# Varying a minibinder against shikimate kinase

The target is shikimate kinase from Bacteroidota.

Target sequence: MIVVLMGYMGSGKSTIGKELATVLNYDFLDLDDYISDKENASISNLFKTKGEIYFRKKETEYLKELTNSSENLVLALGGGTPCYSNNIDLLIRNENVELFYLKLSIPLLTKRLFSAREKRPLISHLNTEEQLMEFIGKHLFERVQYYNQAEYTIDTDHKSKQDVLEIILTYLI

Starting binder: MFLYRLGENLLYASIEHDGELFYFLYDKKSKELYVMFQDNFIPVEELPESDKKEYEELFFDLYNSQ

A model of the two together, with the target as the first chain:
Amino acid sequence: MIVVLMGYMGSGKSTIGKELATVLNYDFLDLDDYISDKENASISNLFKTKGEIYFRKKETEYLKELTNSSENLVLALGGGTPCYSNNIDLLIRNENVELFYLKLSIPLLTKRLFSAREKRPLISHLNTEEQLMEFIGKHLFERVQYYNQAEYTIDTDHKSKQDVLEIILTYLI
Amino acid sequence: MFLYRLGENLLYASIEHDGELFYFLYDKKSKELYVMFQDNFIPVEELPESDKKEYEELFFDLYNSQ
């Protein structure tokens, strides 16, 4: 079984995914880390040197490789992965994939991302929570049509990691 | 697609091209254009020349049509 976690940046995909993999005794992978390892380059450098078309082809190639594996896996996606190259269709049509949307409200996303903005390139242009919230609102509005295609939507607002894990496990077991 | 003002000098744009969505941030004061890639804004100047030219055309066609 392949458990796939998607959601906006700052929704906790990798944090929840690692703990879920531990509970299930599954491997954990982050797709962007997997691509970076396979290409021997950071995601940013891969984009800058080889361009978007190359990256999107590789993203889909590695997504197929991981989701068609016979191994048990928890896979966290990049926030954009479901939105490109018909990747969402690949996930929905795969009977071995259980697809989860980790949903966090815009105000809580804004708080998390604003406090961590030093670690995120070029968010420095969004110097206020209000600017960041407006950006997130517009950006998420266009992405949510892909995230809402998940089999399961987990509302994570004001829930602990343990609460979120218990909800996910209820759908899997 | 849309073009949206974020504060005084920043523009945020969403542009559909060939069935895919591209996201831009433009600083009108510095005249720097950024494209979003994997939830980061990358300066378009740092991209391969063909990508840079394409992204500039996409954004400025919208910007100049306003």
């Amino acid at each position: 079984m392949i458990v796939v976690l998607m959601g906006y940046m700052g929704s906790g995909k990798s944090t929840i995914g690692k703990e879920l993999a531990t509970v299930l005794n599954y491997d954990f992978l982050d797709l962007d880390d997997y691509i970076s390892d396979k290409e021997n380059a950071s995601i940013s450098n891969l984009f800058k040197t080889k361009g978007e078309i190359y990256f999107r082809k590789k993203e889909t190639e590695y997504l197929k490789e991981l989701t068609n594996s016979s191994e048990n896996l928890v896979l966290a996606l990049g926030g954009g992965t479901p939105c490109y190259s018909n990747n969402i269709d690949l996930l929905i049509r795969n009977e071995n994939v259980e697809l989860f949307y980790l949903k966090l409200s815009i105000p809580l996303l804004t708080k998390r991302l604003f406090s961590a903005r030093e670690k995120r390139p070029l968010i420095s242009h969004l110097n206020t929570e209000e600017q960041l919230m407006e950006f997130i609102g517009k950006h998420l509005f266009e992405r949510v049509q892909y995230y809402n295609q998940a089999e399961y939507t987990i509302d994570t607002d004001h829930k602990s990691k343990q609460d979120v894990l218990e909800i996910i496990l209820t759908y899997l077991i | 697609m849309f073009l949206y003002r974020l504060g005084e000098n920043l523009l945020y744009a969403s542009i559909e091209h060939d069935g895919e969505l591209f996201y831009f941030l433009y600083d009108k004061k510095s005249k720097e254009l950024y494209v979003m890639f994997q939830d980061n804004f990358i300066p378009v100047e740092e991209l391969p020349e063909s990508d840079k030219k394409e992204y500039e055309e996409l954004f400025f066609d919208l910007y100049n049509s306003q």

None of these binders was made or assayed, so every structure and outcome is a prediction.

## 1. Position 10

Q: What does changing L to H at binder position 10 do?

A: The variant comes out level in the prediction, so the starting binder remains the parent, the design that receives the next edit. Binder L10, on strand 2, only grazes target H125, L126 and Q131, and histidine finds no lasting partner. There is probably little here to lose.

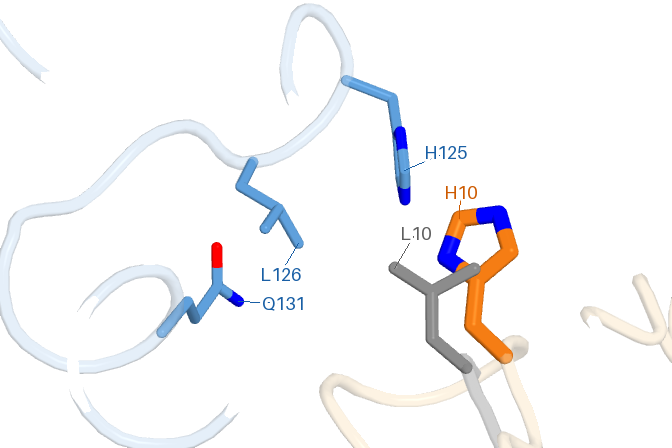
L to H at position 10, with the old side chain gray, the new one orange, and target H125, L126 and Q131 blue. Here and below, any dashes link polar atoms that lie close in one sampled model; only those that persist from model to model count as bonds in the text.

## 2. Positions 21 and 22

Q: How does L to P at position 21 fare together with F to Y at position 22?

A: The pair is predicted to improve binding, and this variant becomes the parent. On strand 3, proline keeps leucine's backbone hydrogen bond to target Y84 and rests against that residue instead of target E142. Tyrosine touches target E52 less than phenylalanine does. Binder E20 moves away from the like-charged target E52, and binder E20 and D51 gain hydrogen bonds to the target backbone at S85 and E52, respectively. Neither edit can be credited alone.

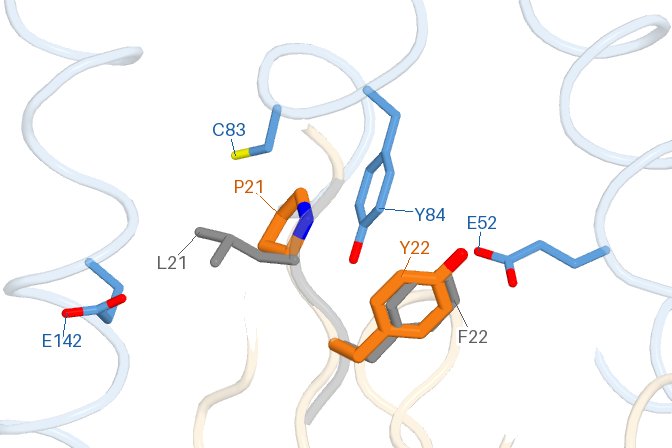
L to P at position 21 and F to Y at position 22, with target E52, Y84 and E142.

## 3. Positions 38 and 48

Q: What follows from two loop edits, Q to R at position 38 and P to T at position 48?

A: Predicted binding hardly changes, and neither edit is kept. Binder Q38 hydrogen-bonds to target D32, R56 and E59. Arginine forms salt bridges with both acids but brings its positive charge near target R56, which may cancel the benefit. Threonine, meanwhile, loosens proline's contact with target K48.

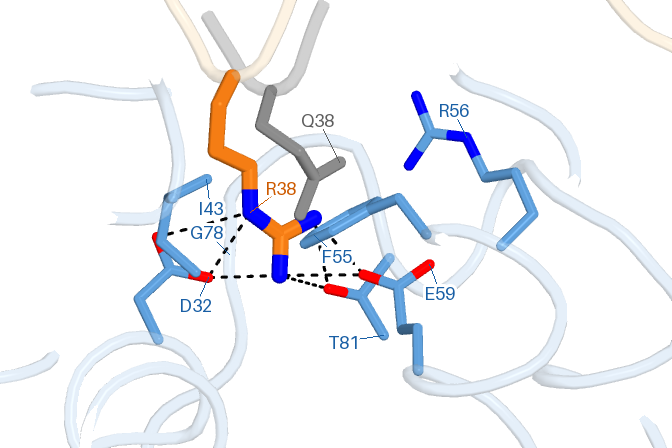
Q to R at position 38, among target D32, R56, E59 and T81.

## 4. Position 22

Q: Does Y to L at position 22 matter?

A: The variant is inferior by the score, so tyrosine stays. Both side chains merely brush target E52, which explains little. The cost may be indirect: binder D51 loses its hydrogen bond to the backbone of target E52, and binder L47 loses contact with target K48.

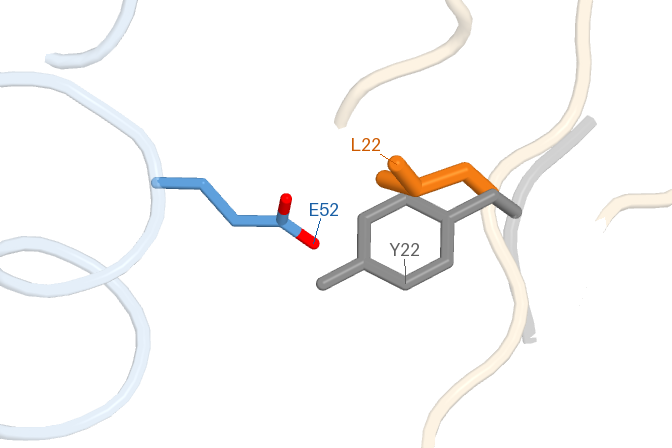
Y to L at position 22, beside target E52.

## 5. Position 34

Q: What is the effect of Y to F at position 34?

A: It ties with the parent by the score and is not kept. Either ring, projecting from strand 4, lies against target H125, suggesting that tyrosine's hydroxyl adds little.

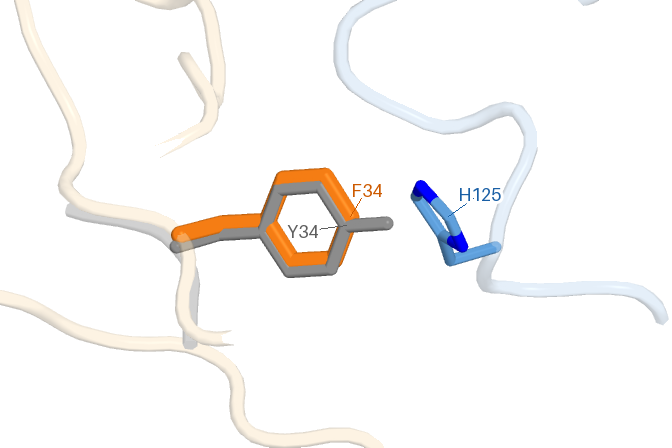
Y to F at position 34, beside target H125.

## 6. Positions 6 and 39

Q: How does the binder respond to L to R at position 6 plus D to V at position 39?

A: It comes out far behind in the prediction, and both loop edits are dropped. In the parent, L6 sits against target E134 and F135, while D39 touches target M9 and forms a salt bridge with target R143. The variant cannot be placed reliably on the target, so its contacts are unknown. Valine cannot form that bridge, and arginine may suit leucine's site poorly, but their effects cannot be separated.

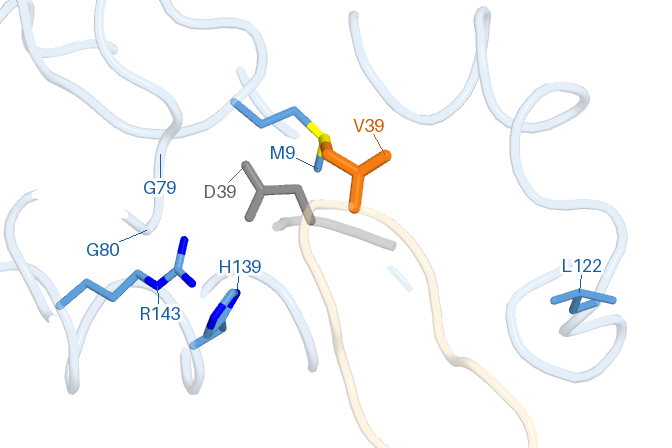
D to V at position 39, with target M9, H139 and R143.

## 7. Position 41

Q: What happens with F to L at position 41?

A: The edit is predicted to impair binding, and the parent stands. Binder F41, on strand 5, meets target L122 and F135. Leucine keeps the first contact but trades the second for target H125. The smaller side chain seems unable to replace the packing between aromatic rings.

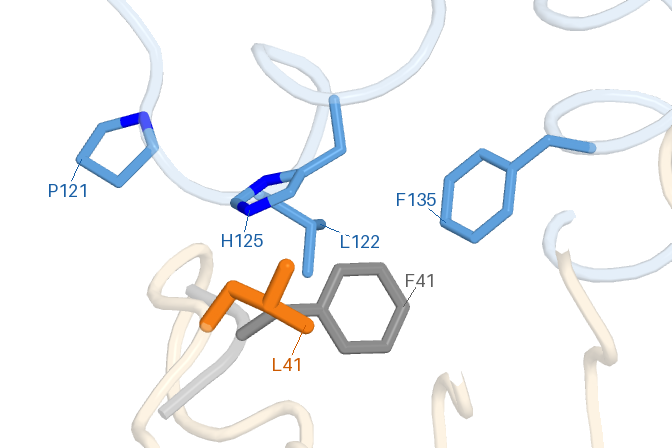
F to L at position 41, with target L122, H125 and F135.

## 8. Position 48

Q: Where does P to I at position 48 leave the design?

A: It comes out ahead in the prediction and becomes the parent. Proline in this loop leans on target K48, whereas isoleucine reaches target T49 and G51. Binder Y22 also gains packing and a hydrogen bond with target E52. These gains plausibly outweigh the return of binder E20 to the vicinity of that same acid.

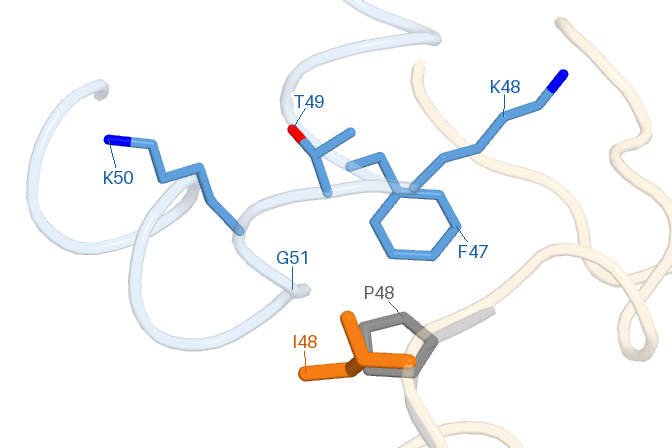
P to I at position 48, with target K48, T49 and G51.

## 9. Position 6

Q: How does L to N at position 6 compare with the parent?

A: It is inferior by the score and is set aside. Leucine covers target E134 and F135, and its backbone hydrogen-bonds to target Q131. Asparagine instead bonds to the backbone of target H125, while binder Y4 and Y12 lose contact with target K138. The new polar bond apparently does not repay the lost packing.

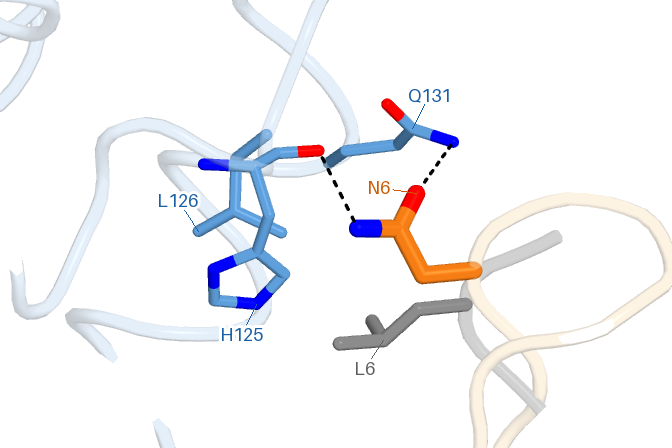
L to N at position 6, the old binder overlaid on the new pose, with target H125, L126 and Q131.

## 10. Position 4

Q: What comes of Y to T at position 4?

A: Predicted binding stays about the same, and tyrosine is retained. On strand 1, it touches target E134 and K138. The shorter threonine reaches only the lysine, so this position's contact with the glutamate looks dispensable.

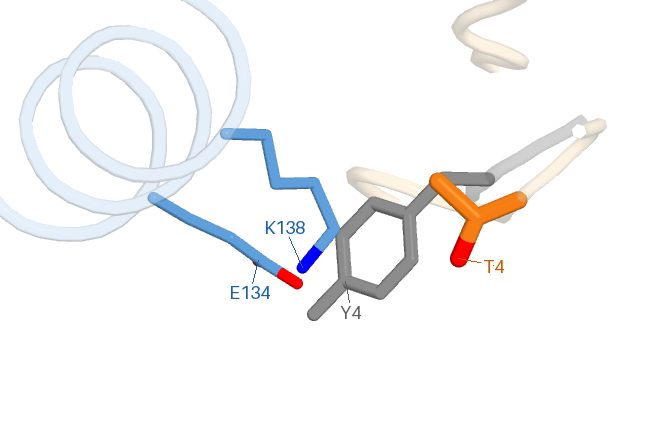
Y to T at position 4, with target E134 and K138.

## 11. Position 41

Q: How does F to Q at position 41 fare?

A: The variant comes out behind in the prediction, so phenylalanine stays. Glutamine touches target L122 and hydrogen-bonds to target H125 but, like leucine, gives up target F135. Two chemically different replacements share that loss, which strengthens the case for aromatic packing here.

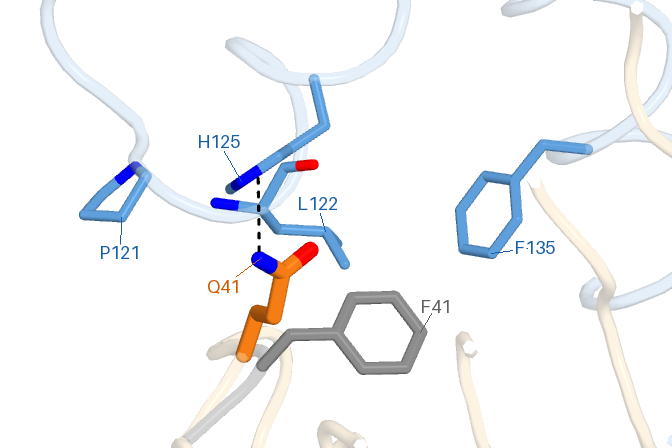
F to Q at position 41, with target L122, H125 and F135.

## 12. Positions 6 and 12

Q: What do L to M at position 6 and Y to K at position 12 do together?

A: They are predicted to impair binding severely, and neither is kept. Methionine holds target F135 and adds target L126, but loses target E134 and the backbone bond to target Q131. On strand 2, lysine keeps tyrosine's contact with target F135 but not with target K138. Repulsion between the lysines could contribute, although the pair does not isolate either edit.

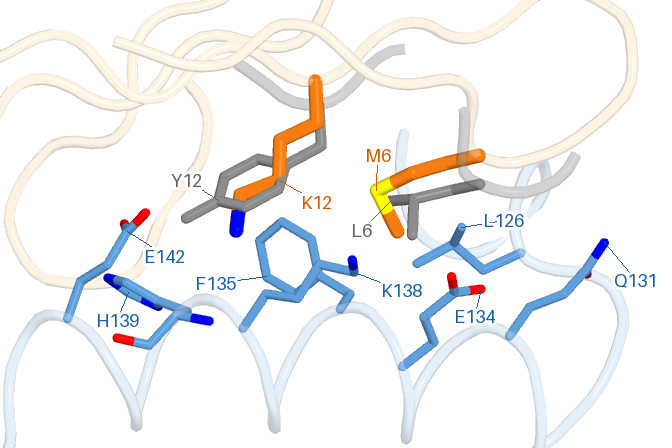
L to M at position 6 and Y to K at position 12, with target L126, E134, F135 and K138.

## 13. Position 21

Q: What is the result of P to I at position 21?

A: By the score, this variant is inferior, and proline remains. The backbone hydrogen bond to target Y84 survives, but the side chain shifts from that tyrosine to target E142. Proline may simply fit against the aromatic residue better than the branched isoleucine fits beside the acid.

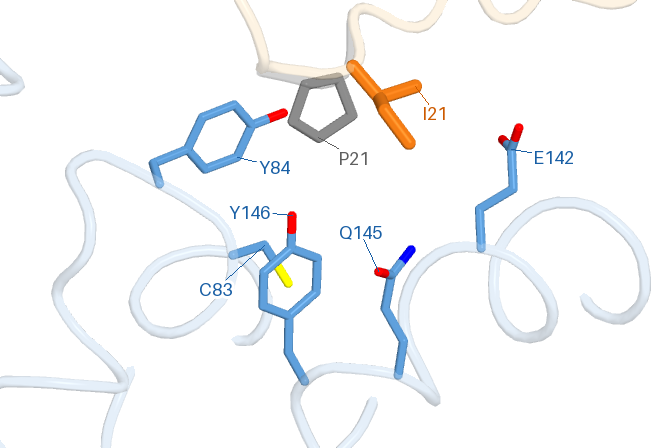
P to I at position 21, with target Y84 and E142.

## 14. Positions 12 and 21

Q: What if Y to T at position 12 accompanies P to F at position 21?

A: The prediction puts the variant about even with the parent, which is retained. Threonine keeps target F135 and loses target K138. Phenylalanine shifts to target E142 as isoleucine does, and the binder gains backbone hydrogen bonds from M1 to target E142 and from I48 to target K48. Gains may offset losses, but neither binder Y12 nor P21 appears indispensable.

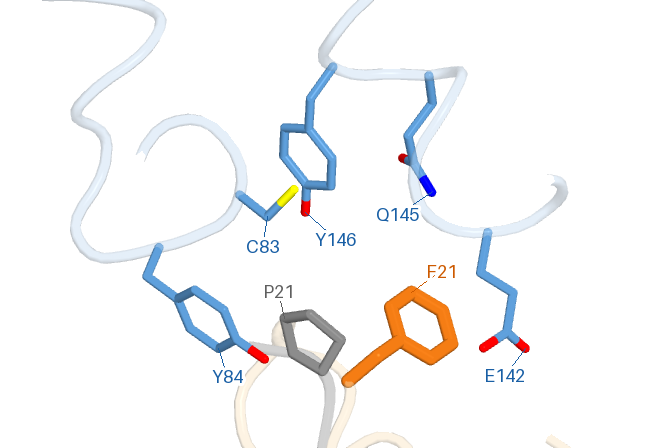
P to F at position 21, with target Y84 and E142.

## 15. Position 4

Q: Does Y to I at position 4 make a difference?

A: It makes almost none by the score, so the parent is unchanged. Isoleucine preserves tyrosine's contacts with target E134 and K138. Together with the threonine result, this suggests that the site needs no aromatic ring.

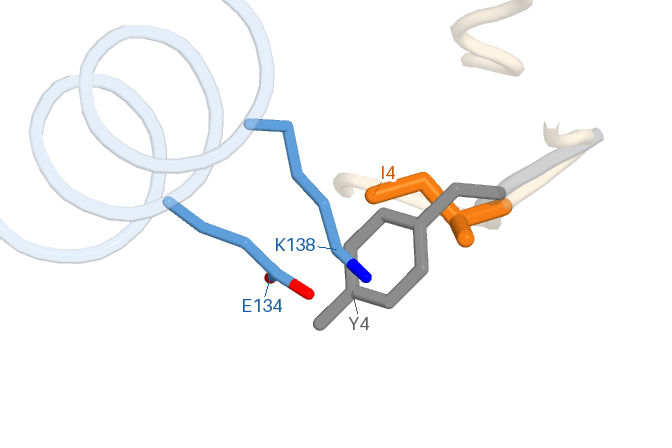
Y to I at position 4, with target E134 and K138.

## 16. Position 47

Q: What does L to A at position 47 do?

A: The variant comes out far ahead in the prediction, and the edit is kept. Leucine in this loop touches target F47 and K48, alanine only the former. Binder F37 gains contact with target E52, and binder I48 with target K50. Binder E20 leaves the like-charged target E52 and gains a hydrogen bond to target S85, although hydrogen bonds from binder P21 to target Y84 and binder Y22 to target E52 disappear. A smaller side chain may let the binder settle more favorably, but the contacts do not clearly explain so large a gain.

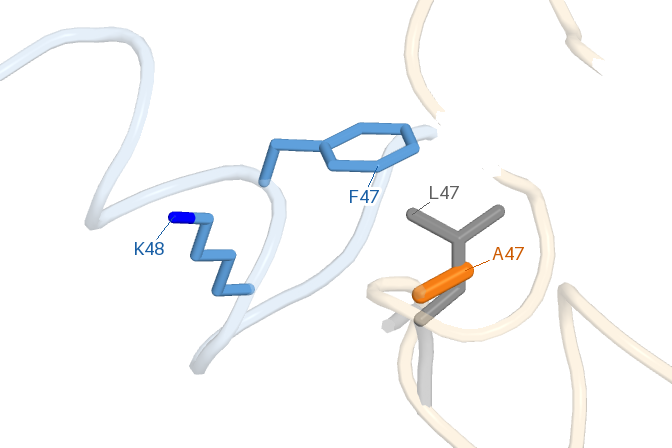
L to A at position 47, with target F47 and K48.

## What this target wants from a binder

Variant 16 is the best design, far superior to the start by the score. It carries L to P at position 21, F to Y at position 22, L to A at position 47 and P to I at position 48.

Final binder: MFLYRLGENLLYASIEHDGEPYYFLYDKKSKELYVMFQDNFIPVEEAIESDKKEYEELFFDLYNSQ

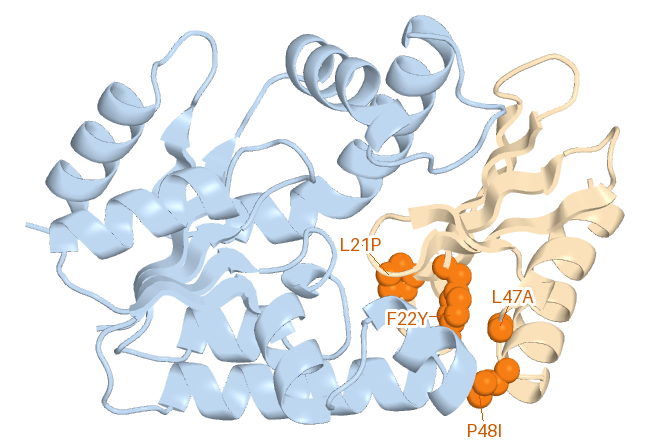
The final complex, with the target pale blue, the binder pale orange, and side chains that differ from the start as orange spheres.

The predictions favor nonpolar packing around two target phenylalanines. Binder L6, Y12, M36 and F41 gather at target F135, while binder V35, F37, I42, A47 and Y55 surround target F47. Near the latter, they favor a small alanine at binder position 47 and an isoleucine at 48 that reaches target T49 through G51. On strand 3, they prefer proline to isoleucine at 21 and tyrosine to leucine at 22.

Polar contacts complete the modelled interface: binder Q38 with target D32 and R56, binder D39 with target R143, binder S14 with target E142, binder E20 with target S85, and binder E46 with target K48. No variant tests any of these alone.

Binder positions 4, 10 and 34 tolerate the replacements tried. The predictions disfavor leucine or glutamine at 41 and asparagine at 6, all of which surrender target F135, even where a hydrogen bond is gained. They most strongly disfavor two combinations: arginine at 6 with valine at 39, and methionine at 6 with lysine at 12.